# Design review: a minibinder against a bacterial DUF2384 protein

The target was a DUF2384 domain-containing protein from Bacteria.

Target sequence: MELSNISNILGEKETPREGSLSPLDLMEMSNRGVTKESLIRLTKHLGFSLRQMAEVLSVTDRTIQRYGRKHRFNRTVSEQILQITEVAVRGEEIFGNKERFLSWIKSPCPALGNRTPASLLGSRFGSAMVLDELGRIEHGIVS

Starting binder sequence: SVVDEIISFLEREADRFAKYAESLKFELTEEIIEDITEEFEKIAEREIGEAEKNGLLTKDEADEAIDRAEVIMLDLIDELEAYLAKFQAEAAQ

This is the structural model for those sequences.
Amino acid sequence: MELSNISNILGEKETPREGSLSPLDLMEMSNRGVTKESLIRLTKHLGFSLRQMAEVLSVTDRTIQRYGRKHRFNRTVSEQILQITEVAVRGEEIFGNKERFLSWIKSPCPALGNRTPASLLGSRFGSAMVLDELGRIEHGIVS
Amino acid sequence: SVVDEIISFLEREADRFAKYAESLKFELTEEIIEDITEEFEKIAEREIGEAEKNGLLTKDEADEAIDRAEVIMLDLIDELEAYLAKFQAEAAQ
Repeated sequence: MELSNISNILGEKETPREGSLSPLDLMEMSNRGVTKESLIRLTKHLGFSLRQMAEVLSVTDRTIQRYGRKHRFNRTVSEQILQITEVAVRGEEIFGNKERFLSWIKSPCPALGNRTPASLLGSRFGSAMVLDELGRIEHGIVS
Repeated sequence: SVVDEIISFLEREADRFAKYAESLKFELTEEIIEDITEEFEKIAEREIGEAEKNGLLTKDEADEAIDRAEVIMLDLIDELEAYLAKFQAEAAQ
């Protein structure tokens, strides 16, 4: 089974391509800063518009648009990007299919109070709710 | 549509940049790739911005064009990086 990982989704070549990244690895990546190019790759991967991604990150699309592709976001935005990427990696693994995961993330989910999982990705607590639901799906518990 | 015409133009420009970069062979560098992508960004910003300013695109259509142009640029970057890797591997043989 071919699995997406953070390195492949973000186009990062300086991270391990095998296995999961440790919390320390993620901290170091966020301190260095995720590039605009990596954010645009994540945006394309999820099938979001730039406006939709800006809304998820609680930034303006102007903030994203004014920088060049090599610009590195601050720690807070970089942590959000990595968190969203982790949800994508996990969700695609569980669904076994990128298109099924993307359909799920954009659809109202009864277990999440009929919110879309995508709408929750802007906060750490929302992302945790999404990951919990993905875990329930993985173990065959239909909500 | 005007969006489709702008995108077709940008796709042709990206193709021209890719062919230029391929023709450089071992002279291709990361710096040249950055210069190419910056020039592509300027072209896309000018074309979409002028079209919107002149009333040829609505705000939503301009946003669509921007999103599609970013995809073209990422594809161009990937192609140029692939050429660079290919030429470096050939030099090692």

All structures and changes in binding described here were predicted by computation, and none was measured.

## Trial 1: D to E at position 78

Binder D78, on helix 3, formed a salt bridge with target R41. The predicted effect of mutating it to E was unfavorable for binding. The variant could not be placed reliably on the target. Since the charge was preserved, the longer side chain may have been the problem.

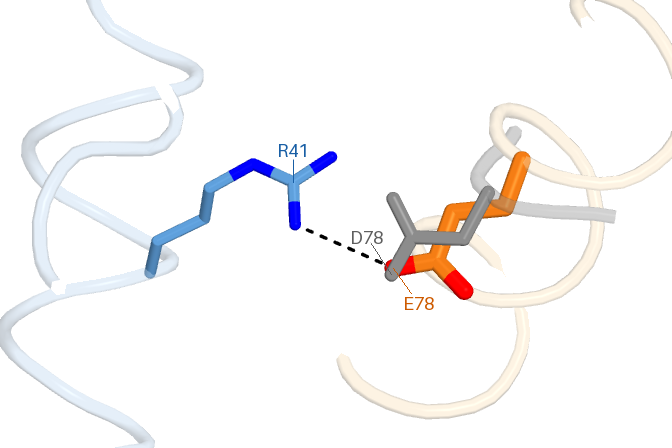
D to E at position 78, with the old side chain in gray, the new one in orange and target R41 in blue. Each close-up shows one of several predicted models, with close polar atoms joined by dashes; only those that persist from model to model count as bonds in the text.

## Trial 2: D to M at position 78

The same aspartate, paired with target R41, was changed to methionine. Benchmarked against the running best, still the starting design, the variant ranked lower for predicted binding. Again no dependable pose emerged, suggesting that the starting interface relied on a short acid here.

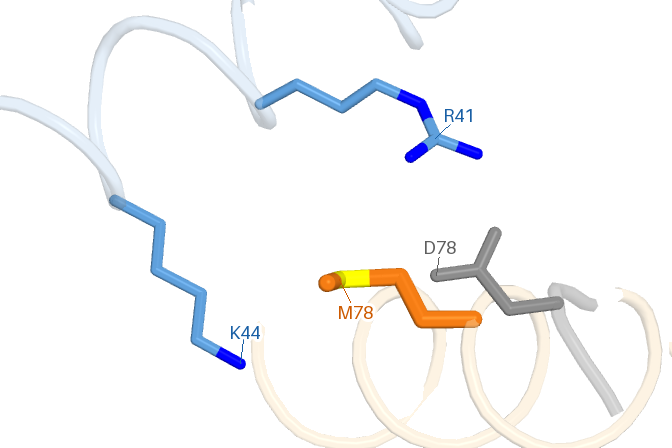
D to M at position 78, with target R41 and K44.

## Trial 3: M to W at position 73

Binder M73, on helix 3, had no consistent contact with the target. Modelled binding strength with tryptophan seemed far higher than for the running best, and the mutation was carried forward.

W73 packed against target K36, E37, I40 and R69. Its broad ring probably buried I40 and the aliphatic stems of the charged residues, which flexible methionine had not steadily reached. Elsewhere, binder E30 gained a salt bridge to target R69, and binder D67 gained a salt bridge and a backbone hydrogen bond with target K44. Binder T37 lost its hydrogen bond to target R69, and binder D75 its salt bridge to target K44.

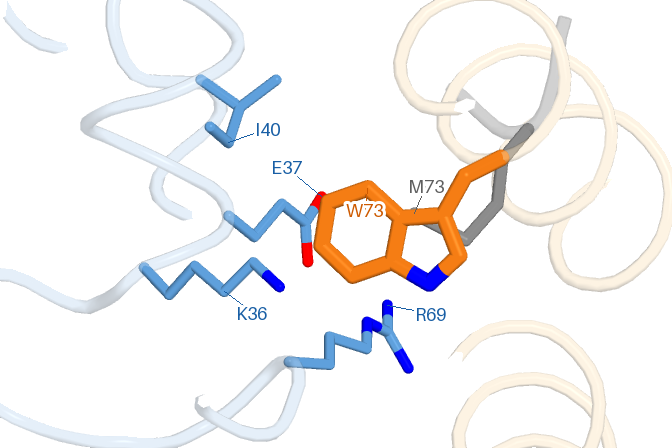
M to W at position 73, with target K36, E37, I40 and R69.

## Trial 4: E to D at position 34

Binder E34, on helix 2, lay against target R69 and K70 and formed salt bridges with both. Shortening it to D was expected to leave the complex about as stable, and E34 was retained. D34 kept the bridge to target R69 and the packing against K70, so the lost bridge to K70 apparently mattered little.

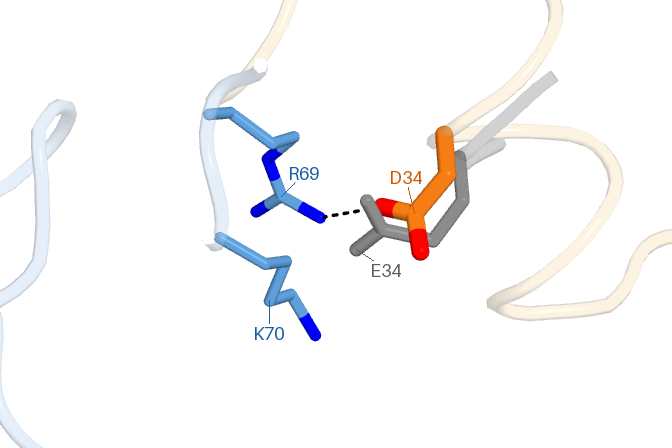
E to D at position 34, with target R69 and K70.

## Trial 5: I to L at position 66

Binder I66, on helix 3, rested against target R62 and Q65. The computed effect of leucine was unfavorable for binding. L66 only grazed target Q65, and binder E81 lost a salt bridge to target K13. The two side chains are equal in size, so isoleucine's branching near the backbone probably fitted this surface better.

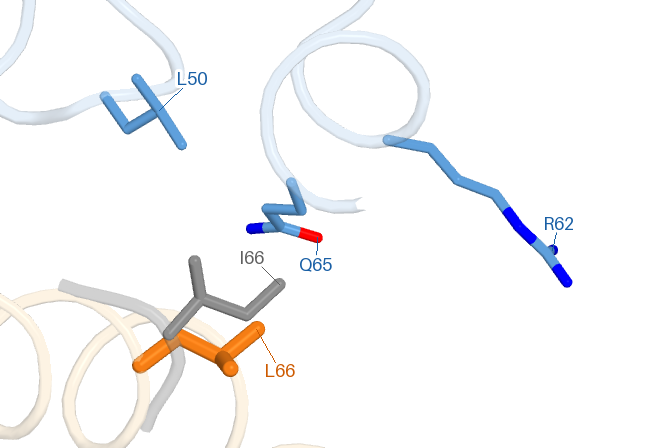
I to L at position 66, with target L50, R62 and Q65.

## Trial 6: D to N at position 60

Binder D60, on helix 3, made a salt bridge with target R51. Set against the running best, the asparagine variant ranked about equally for predicted binding and was not kept. N60 had no lasting target contact, and the bridge from binder E81 to target K13 disappeared again. Neither bridge seemed essential, which pointed to packing as the likelier cause in trial 5.

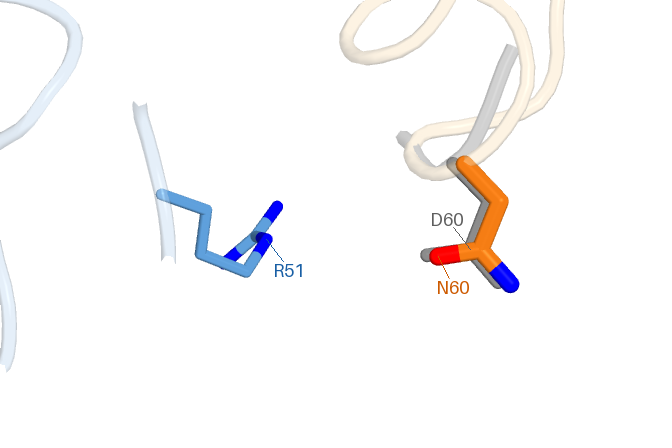
D to N at position 60, with target R51.

## Trial 7: L to F at position 74

Binder L74, on helix 3, packed against target I40 and R41. Predicted binding strength with phenylalanine was far lower than for the running best. There was no trustworthy pose to interpret, but a rigid aromatic ring may have been too bulky for the space beside binder W73.

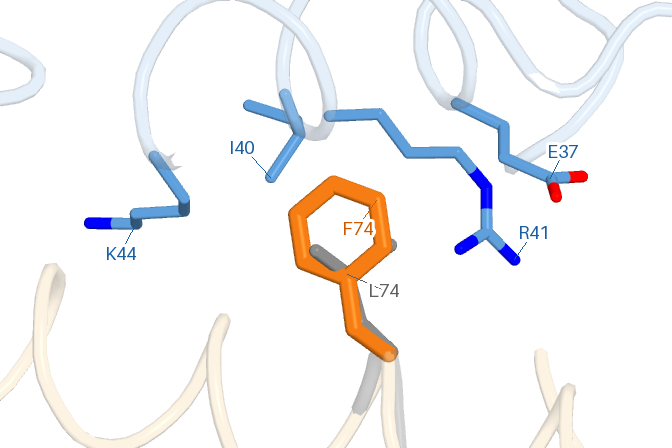
L to F at position 74, with the variant overlaid on the earlier design's pose beside target E37, I40, R41 and K44.

## Trial 8: E to K at position 45

Binder E45, on helix 2, leaned on target R66. Reversing its charge with lysine was expected to leave the strength of the complex essentially unchanged, and E45 stayed. K45 made only glancing contact with target R66, suggesting that the original contact contributed little.

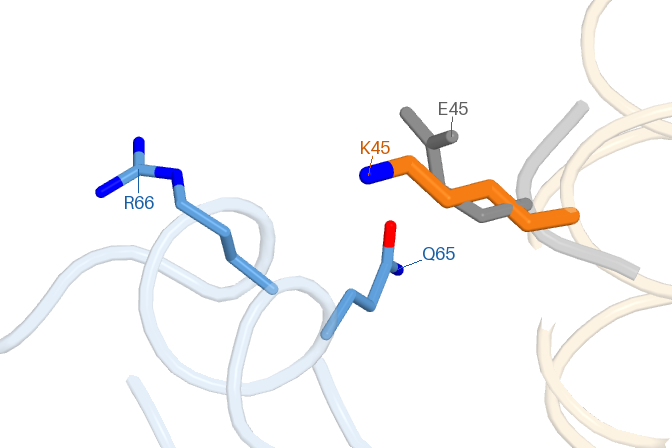
E to K at position 45, with target Q65 and R66.

## Trial 9: W to Y at position 73

Binder W73 sat against target K36, E37, I40 and R69. The predicted effect of tyrosine was strongly unfavorable for binding, and the variant's placement on the target was uncertain. Aromatic character alone seemed insufficient: the smaller ring, with its polar hydroxyl, probably could not cover the same surface.

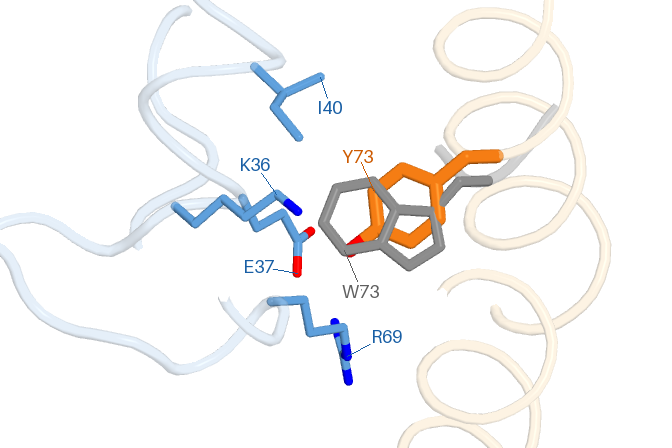
W to Y at position 73, with target K36, E37, I40 and R69.

## Trial 10: E to D at position 38

Binder E38, on helix 2, had no stable partner on the target. Compared with the running best, the aspartate variant ranked higher for predicted binding, so D38 was carried forward with W73.

D38 packed against target G68 and hydrogen-bonded to the backbone of target R69. Glycine leaves a loop's main chain accessible, and the shorter, less flexible acid plausibly held its carboxylate at a suitable distance to use that opening.

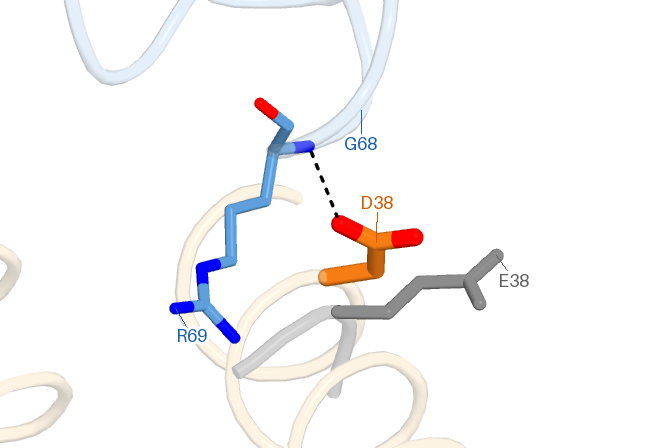
E to D at position 38, with target G68 and R69.

## Trial 11: W to A at position 73

Binder W73, still covering target K36, E37, I40 and R69, was replaced with alanine. Computed binding strength seemed far lower than for the running best.

A73 made no persistent contact, and the binder shifted. Binder E30 traded its salt bridges with target R69 and K70 for one with K13, and binder D38 lost its hydrogen bond to the target backbone. Binder E34 gained a bridge to target K70 and binder T37 packed against target R69, without making up the loss. The tryptophan therefore appeared to anchor the whole pose.

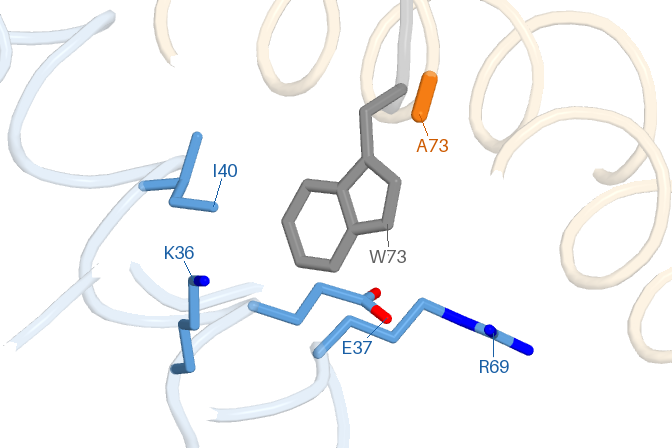
W to A at position 73, with target K36, E37, I40 and R69.

## Trial 12: E to N at position 45

Binder E45 now touched target Q65 and R66, forming a salt bridge with the latter. Asparagine was expected to leave the complex about as strong and was not adopted. N45 merely brushed target Q65. As with lysine, giving up the contacts here seemed to cost little.

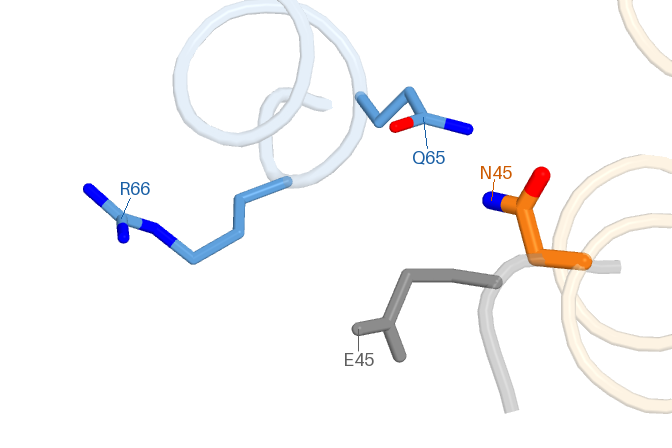
E to N at position 45, with target Q65 and R66.

## Trial 13: L to Q at position 74

Binder L74 lay against target I40 and R41. The modelled effect of glutamine was strongly unfavorable for binding. No convincing pose was obtained, although the cost of burying a polar amide against target I40 offered a plausible explanation.

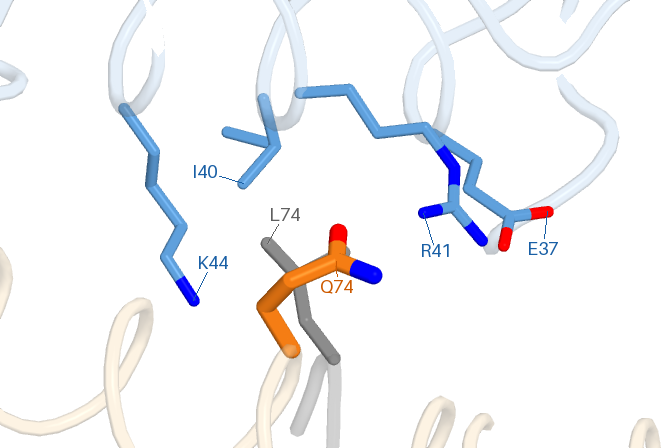
L to Q at position 74, with target E37, I40, R41 and K44.

## Trial 14: L to V at position 74

The same leucine, contacting target I40 and R41, was changed to valine. Benchmarked against the running best, the variant ranked about equally for predicted binding, and L74 remained. V74 packed against target I40 but no longer R41, and binder E30 lost its bridge to target K70. Taken with the F and Q variants, this suggested that the site needed a modestly sized aliphatic group on target I40.

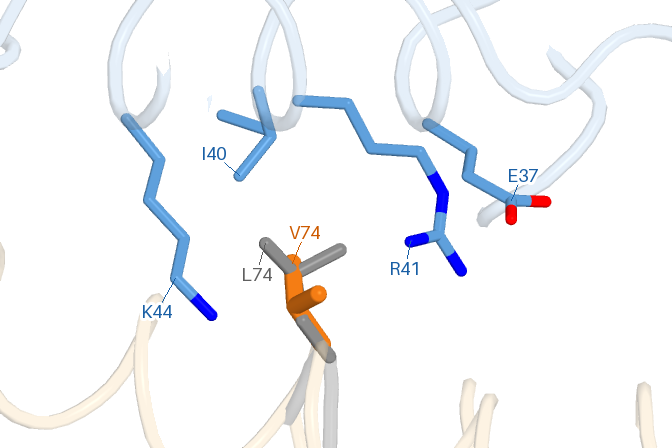
L to V at position 74, with target E37, I40, R41 and K44.

## Trial 15: D to I at position 78

Binder D78 still formed its salt bridge with target R41. Predicted binding strength with isoleucine seemed level with the running best, and D78 was kept.

I78 scarcely reached target R41. Binder D60 and E70 gained salt bridges to target R51 and K36, respectively, and binder D67 packed against target L50. Binder D38 lost its hydrogen bond to target R69, while binder V71 and I77 lost packing against target K44 and E37. These changes may have balanced out. Alternatively, W73 and D38, absent in trials 1 and 2, may have made the aspartate less necessary.

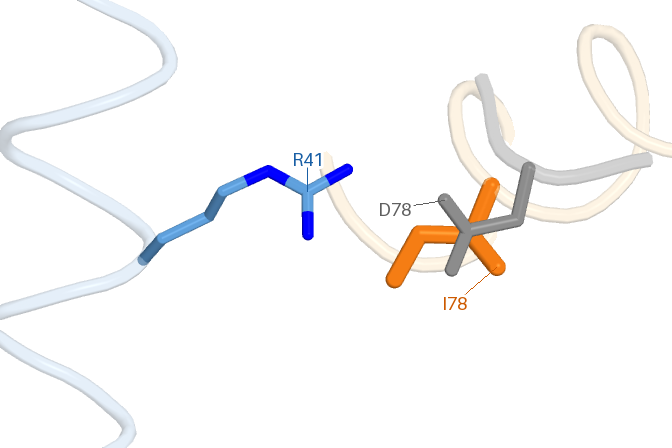
D to I at position 78, with target R41.

## Trial 16: E to K at position 81

Binder E81, on helix 3, now formed a salt bridge with target R69. The mutation to lysine was expected to weaken the complex. K81 paired with target E37 but sat close to target R41 and R69, whose repulsion probably outweighed the new attraction.

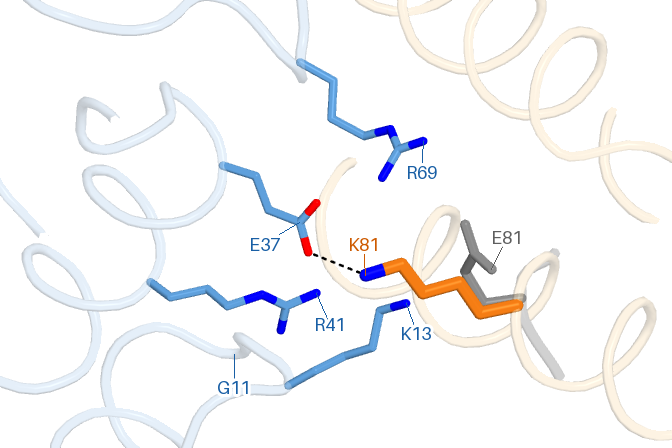
E to K at position 81, with target G11, K13, E37, R41 and R69.

## Trial 17: I to N at position 66

Binder I66 packed against target R62 and Q65. The predicted effect of asparagine was unfavorable for binding. Like leucine before it, N66 only skimmed target Q65. A polar and a nonpolar replacement had now lost the same packing, supporting the inference that isoleucine's shape mattered.

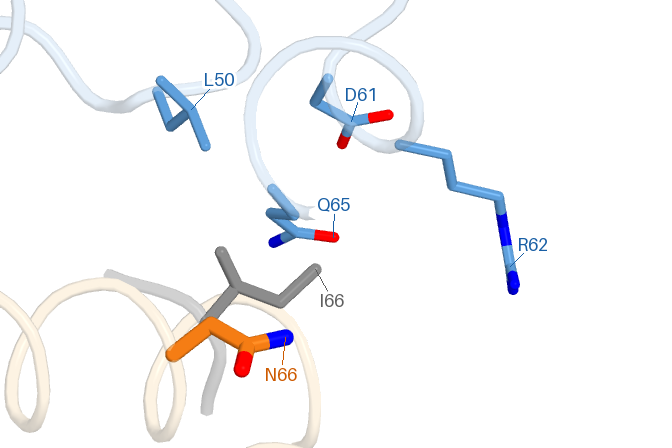
I to N at position 66, with target L50, D61, R62 and Q65.

## Trial 18: E to Y at position 70

Binder E70, on helix 3, rested on target I40 and L50. Against the running best, the tyrosine variant ranked higher for predicted binding, and the mutation was kept.

Y70 preserved that packing, extended it to target K36 and Q65, and hydrogen-bonded to K36. The ring probably suited the nonpolar I40 and L50 better than a charged side chain had, while still offering a polar tip.

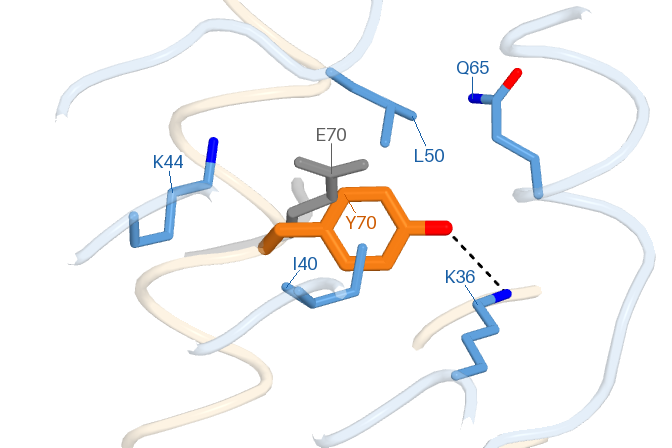
E to Y at position 70, with target K36, I40, K44, L50 and Q65.

## The final design: M to W at position 73, E to D at position 38 and E to Y at position 70

The trial 18 variant was the best overall and ranked far above the starting design for predicted binding. Its interface was modelled with confidence.

Final binder sequence: SVVDEIISFLEREADRFAKYAESLKFELTEEIIEDITDEFEKIAEREIGEAEKNGLLTKDEADEAIDRAYVIWLDLIDELEAYLAKFQAEAAQ

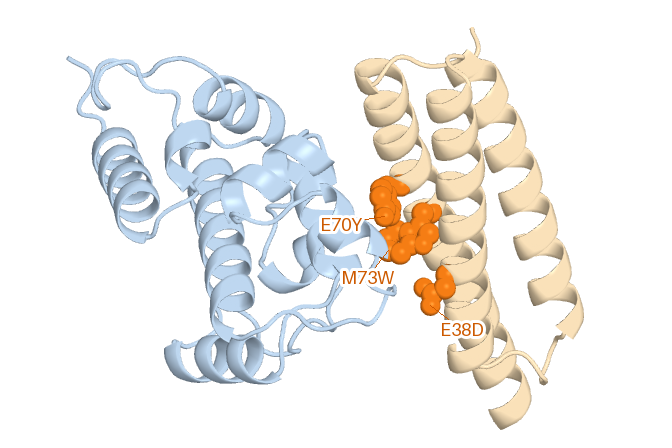
The final complex, with the target in pale blue, the binder in pale orange and the mutated side chains D38, Y70 and W73 as orange spheres.

## What this target wants from a binder

The predictions favored a nonpolar cluster on binder helix 3, centered on target I40: tryptophan at position 73, tyrosine at 70, and leucine or valine at 74. Isoleucine at 66 extended the packing to target Q65.

Around that cluster, they favored acidic side chains facing a largely basic surface, particularly aspartate at 38 for the backbone of target R69 and glutamate at 81 for its side chain. Aspartate at 78, opposite target R41, was never bettered, although isoleucine matched it in a later design. Binder positions 34, 45 and 60 tolerated the mutations tried, so a modelled salt bridge was not in itself a sign of importance.

The predictions argued most strongly against smaller residues at binder position 73 and against phenylalanine or glutamine at 74. They also disfavored leucine or asparagine at 66, a positive charge at 81 and, at least in the starting design, glutamate or methionine at 78.